Designing a nanobody against a Parabacteroides lipocalin-like protein

The target, a lipocalin-like domain-containing protein from Parabacteroides: MIKKNILGLLFLLSTLCLFNSCEDDPYYDDRYDLTSALCSGTWSETYTTNNGEDCYHVLSFYPDWTGSDYYEFYRGNILVRRTEEAFRWHWDDDNYYYPNSIYMDFPDGTYSYFEDIQIRGFQLRGILDEIDVILTME

The starting nanobody, our first working design: EVQLVESGGGLVQPGGSLRLSCTASGMITRILAMGWYRQAPGNQRELAATISNDGSTEYADSVKGRFTISRDKNTVYLQMNSLKPEDTAVYYCHLLRLLPYGLIVDYWGQGTQVTVSS

Modelled complex:
């Protein structure tokens, strides 16, 4: 905090040089780093549905712009339903509200948006089809 | 939020035609089906026509051969030909949508009045 130290002038000049001359374009680097992180593992969470089933959800994004949307549903400890859908995805660069957003295209002709994507530590966060989600890397 | 905007209702003579349209607001994801239900005074709301995301259609028996449903992205149309007085009803746009975790939700328009009378 205290920048009034006399040697702070030298640090201030070094800091300004780092901020002004060595700073990468954060948007471009963020997108590249974000894509790499998104594809680096599988992302899972659990949820209890309104009708009392426990859901295990796994979302995967691959570097070839495909992905997998996988669900298991349990009633008690008994698996009652399992589904998996492949999808194609790309960054939605036309979304001015949420610049880190993904368009997901499914084989049945439907699509999803995964908006405001943030990866921090082992958590993937965002808005999937208007629902706030938090998934953890497996 | 999803909003459905309907148009095309009105007053028409028996034997006439109307074309209803309904547009879902924005880029609505995972649309499973769009369609039209109708409700005459004192009656329950009933299916008139629906079109699924694979293009398959379903019609009430009372409108088969006279009504044609079609869809272009987020907009659904109902072409209503050879209209009869018993077609008089409020017609509601319906949207069936898949949300994460297998959640299926329906959305309804405000309705548009269709009146078939001489």

The site spans target strands carrying aromatic residues (Y47, Y71, F73, F106, Y111, Y113) and acids (E45, D69, E85), plus an acidic loop, D129 and E130, between L128 and I131. The binder meets it mainly through CDR1 and CDR3. Numbering is sequential along each chain. All structures and binding effects here are computed, and experiments might disagree.

What happens with T29L and R30I in CDR1, plus R97K and P100L in CDR3? T29 hydrogen-bonds to target D129, R30 forms salt bridges with target E85 and D108, R97 pairs with target E130, and P100 rests against target L128, D129 and I131.

Prediction: a loss, with no reliable pose. Removing polar contacts may be responsible, but no single mutation can be blamed.

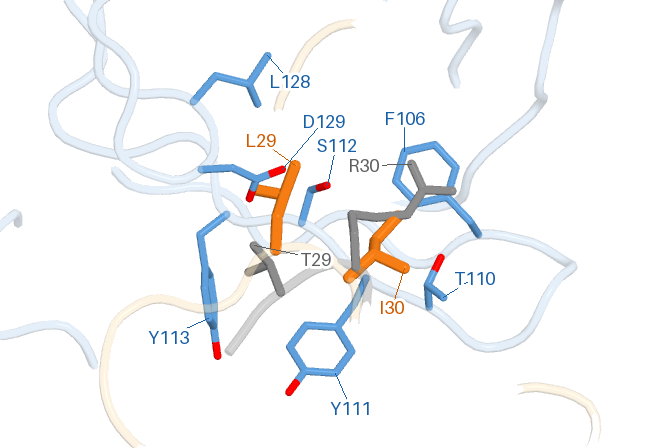
R30I and T29L overlaid on the earlier pose near target F106 and D129, with old side chains gray, new ones orange and target residues blue. Only one of the repeated predictions is pictured each time, with dashes for its possible hydrogen bonds; the text follows the consensus of the predictions, so the two can differ.

What if R30I comes with M27I instead? M27, also in CDR1, lies against target Y113.

Prediction: the pair is computed to be unfavorable, and its placement is uncertain. Both designs remove R30, which suggests that its positive charge suits the nearby acids.

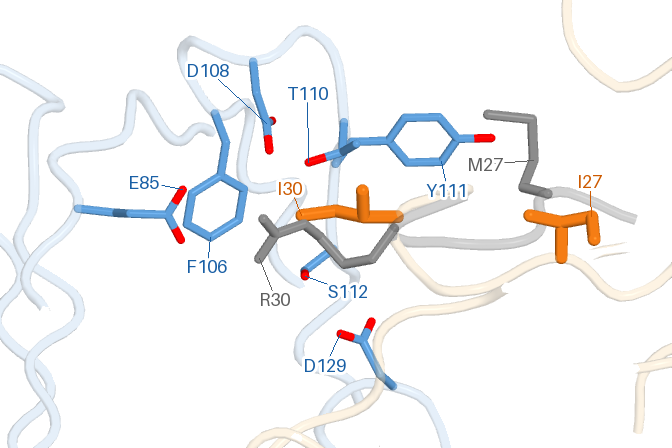
R30I and M27I overlaid on the earlier pose near target E85, D108 and Y111.

How does M27N fare alone, swapping the methionine on target Y113 for a small amide?

Prediction: a loss, without a dependable pose. In this setting, asparagine may be too short and polar to replace methionine against the ring.

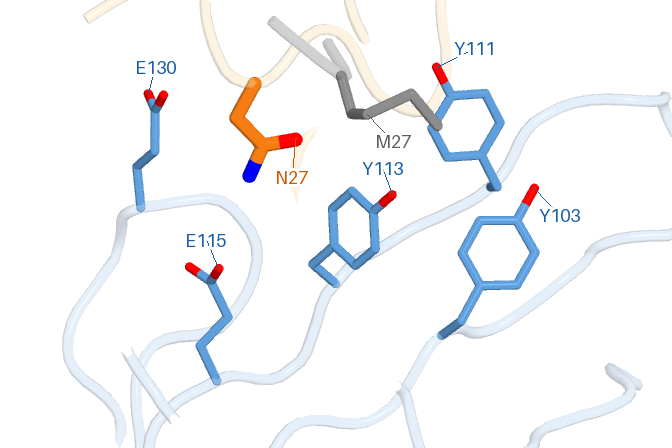
M27N overlaid on the earlier pose near target Y111 and Y113.

What about T29Y, I31M, L99A and P100I? T29 and P100 both contact target D129, while I31 in CDR1 grazes target T110 and L99 in CDR3 grazes target D129.

Prediction: the combination is computed to be unfavorable. No trustworthy pose explains why, and we keep the starting sequence.

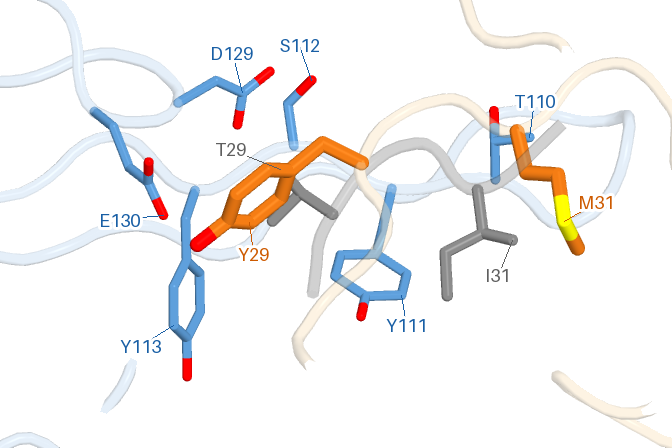
T29Y and I31M near target T110, Y113 and D129.

What does G102Q do? This CDR3 glycine has no lasting contact with the target.

Prediction: a large gain, and this becomes the working design. Q102 lies against target Y71 and F73, so the added side chain probably reaches aromatic surface that glycine leaves uncovered.

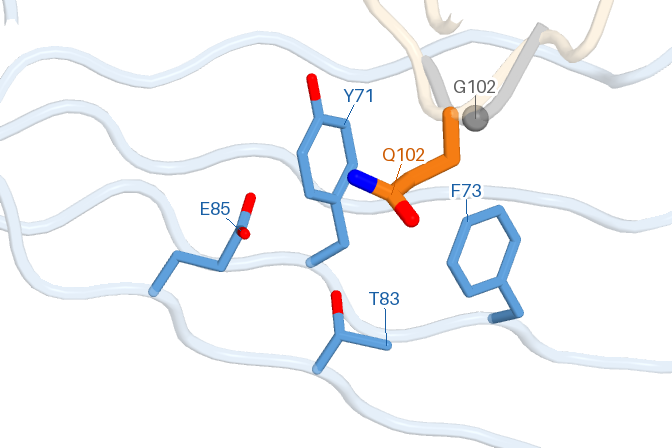
G102Q near target Y71 and F73.

And L99A alone, trimming a leucine that only brushes target D129?

Prediction: a loss. A99 makes no stable contact, and the salt bridge from binder R97 to target E130 disappears. Leucine may help shape CDR3 and so position its neighbors.

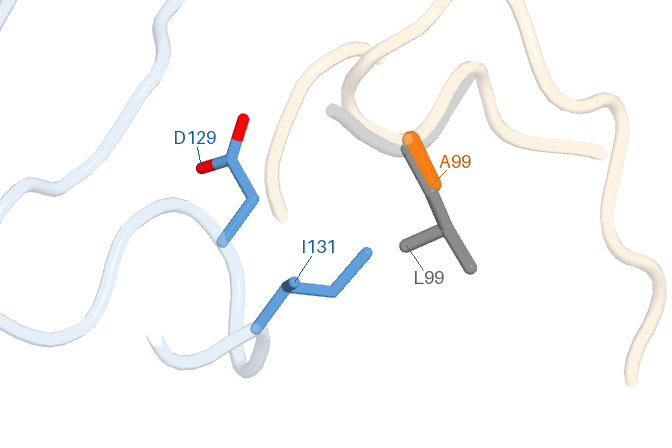
L99A near target D129 and I131.

What follows from M27E with L99M? M27 now lies against target Y111 and Y113, while L99 skims target D129.

Prediction: a large loss, leaving no credible pose. Glutamate may be repelled by this acidic site, or methionine may fit less well than leucine; we cannot separate the two.

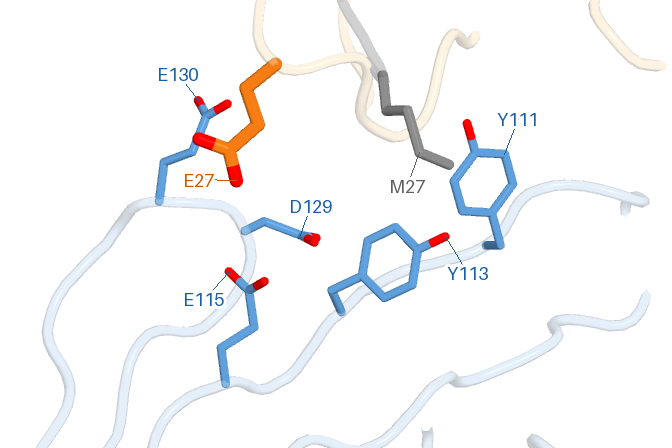
M27E overlaid on the earlier pose near target Y111, Y113 and E115.

How about G26R and T29R in CDR1? G26 has no regular partner, while T29 touches target Y111, S112 and Y113 and hydrogen-bonds to target D129.

Prediction: the pair is computed to be strongly favorable and joins the working design. The pose shifts. R26 rests on target Y113, while R29 forms salt bridges with target D69 and E85, touches F106 and makes a backbone hydrogen bond with Y111. Binder R30 trades target E85, D108 and F106 for D69, binder M27 bonds to the target Y111 backbone, and binder R97 settles against target D129. Matching positive charge to the acids probably helps, though neither mutation is isolated.

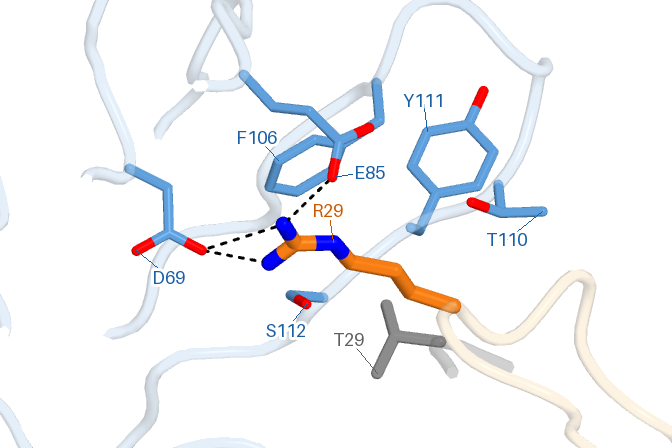
T29R near target D69, E85 and F106, with the old binder overlaid on the new pose.

What comes of R97T, at the CDR3 arginine now salt-bridged to target D129?

Prediction: a large loss. T97 holds no steady contact, although binder R30 regains target E85. Threonine likely lacks both the reach and the charge for the acidic loop.

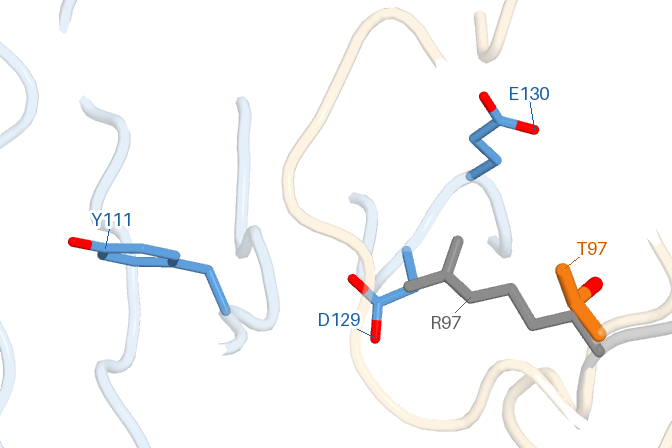
R97T near target D129 and E130.

What if we combine R26S, M27N, I28V and V105A? R26 touches target Y113, M27 contacts target Y111, I28 grazes target T110 and Y111, and V105 in CDR3 has no consistent partner.

Prediction: a gain, and all four enter the working design. S26 hydrogen-bonds to target Y113. N27 keeps the backbone bond to target Y111, touches T110 and hydrogen-bonds to the G109 backbone. Binder R30 recovers target E85, while V28 and A105 stay peripheral. The new polar contacts may explain the gain. M27N alone is a predicted loss in the starting design, so either the shifted pose suits it or its companions compensate.

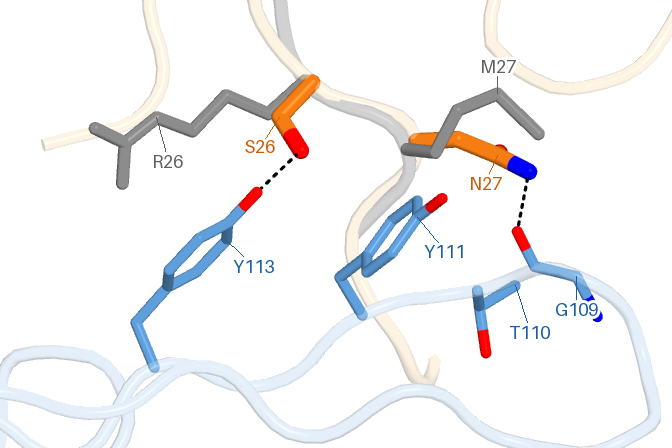
M27N and R26S near target G109, T110, Y111 and Y113.

Where do S26G, R29Y, R30H and Y101F take us? S26 bonds to target Y113, both arginines pair with target D69 and E85, and Y101 in CDR3 hydrogen-bonds to target E45.

Prediction: a large loss, with the pose unresolved. Removing the arginine charges and the serine and tyrosine hydroxyls plausibly undoes those interactions.

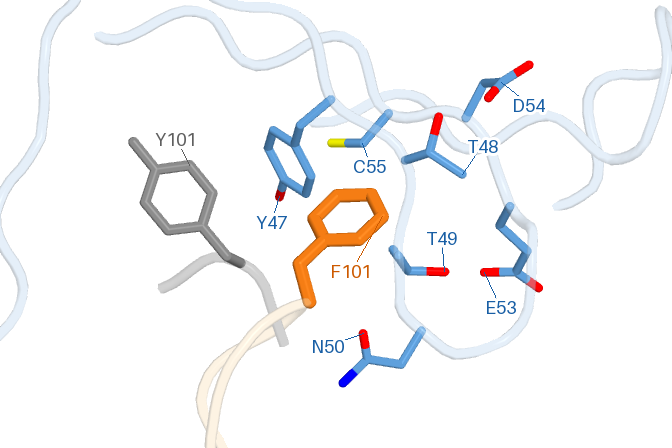
Y101F overlaid on the earlier pose near target Y47 and T49.

What of V28A, R30D, Y101D and Y107N? V28 lightly meets target Y111, R30 pairs with target D69 and E85, Y101 contacts target E45, Y47, I131 and V133, and Y107 in CDR3 hydrogen-bonds to target E130.

Prediction: this design is computed to be strongly unfavorable and cannot be placed reliably. The new aspartates would face acids, making repulsion a likely contributor.

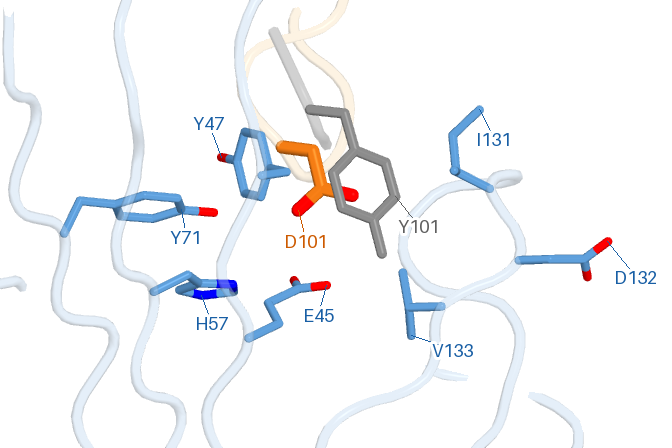
Y101D overlaid on the earlier pose near target E45, Y47 and V133.

How do N27W and L99W fare? N27 sits along target G109, T110 and Y111, and L99 now rests against target I131.

Prediction: a large loss, with no convincing pose. Tryptophan may be too bulky at either position, or both.

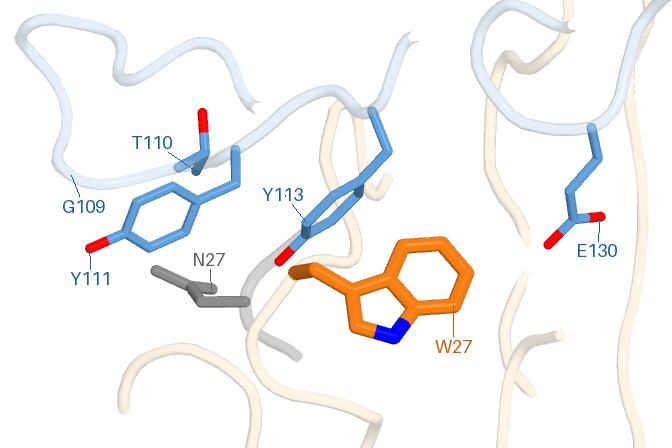
N27W overlaid on the earlier pose near target G109, T110 and Y111.

And L99V alone, keeping a hydrophobic residue where leucine meets target I131?

Prediction: the mutation is computed to be strongly unfavorable, and the pose becomes uncertain. Valine is shorter and branches nearer the backbone. Taken with L99A, this suggests that leucine's length and shape matter.

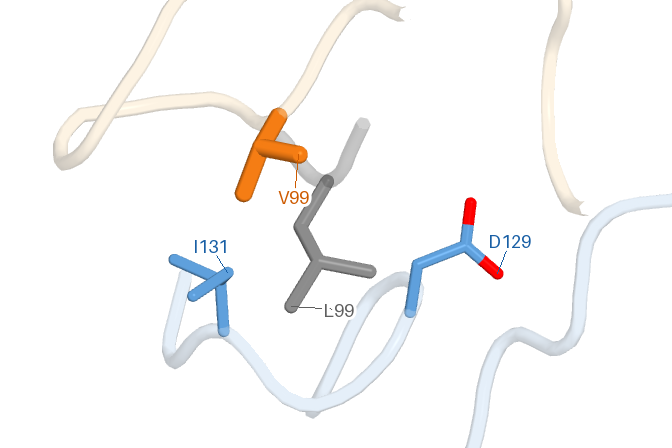
L99V near target D129 and I131.

What results from N27F, R97H, P100I and Q102T? N27 bonds to the target backbone, R97 pairs with target D129, P100 touches target L128, D129 and I131, and Q102 now hydrogen-bonds to target Y47 beside T49 and F73.

Prediction: a large loss, without a settled pose. Several contacts are probably disrupted together, and their shares are unknown.

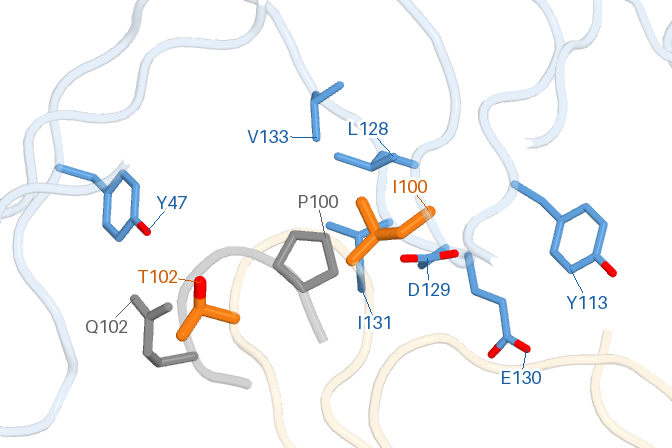
Q102T and P100I overlaid on the earlier pose near target Y47, L128 and I131.

The best design carries G26S, M27N, I28V, T29R, G102Q and V105A, a large predicted gain over the start with a confidently modelled interface: EVQLVESGGGLVQPGGSLRLSCTASSNVRRILAMGWYRQAPGNQRELAATISNDGSTEYADSVKGRFTISRDKNTVYLQMNSLKPEDTAVYYCHLLRLLPYQLIADYWGQGTQVTVSS

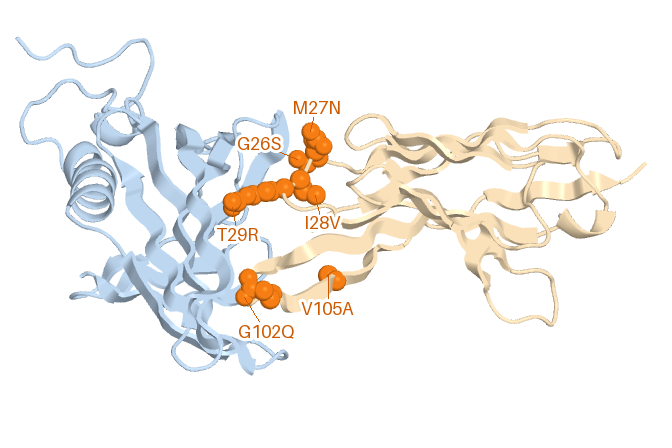
The final complex, with the target pale blue, the binder pale orange and side chains that differ from the start as orange spheres.

So what does this target want? In CDR1, the predictions favor arginines at 29 and 30 facing target D69 and E85 and, alongside them, small polar residues at 26 and 27 that hydrogen-bond along the target strand from G109 to Y113.

In CDR3, they favor arginine at 97 for target D129, leucine at 99 beside target I131, and glutamine at 102 for target Y47 and F73, each supported by a single mutation. Binder P100, Y101 and Y107 contact target I131, E45 and E130 respectively and seem worth keeping, though they change only in combinations. The predictions argue against adding acids, removing the salt-bridging arginines, shortening L99 and, less certainly, placing bulky aromatics at 27.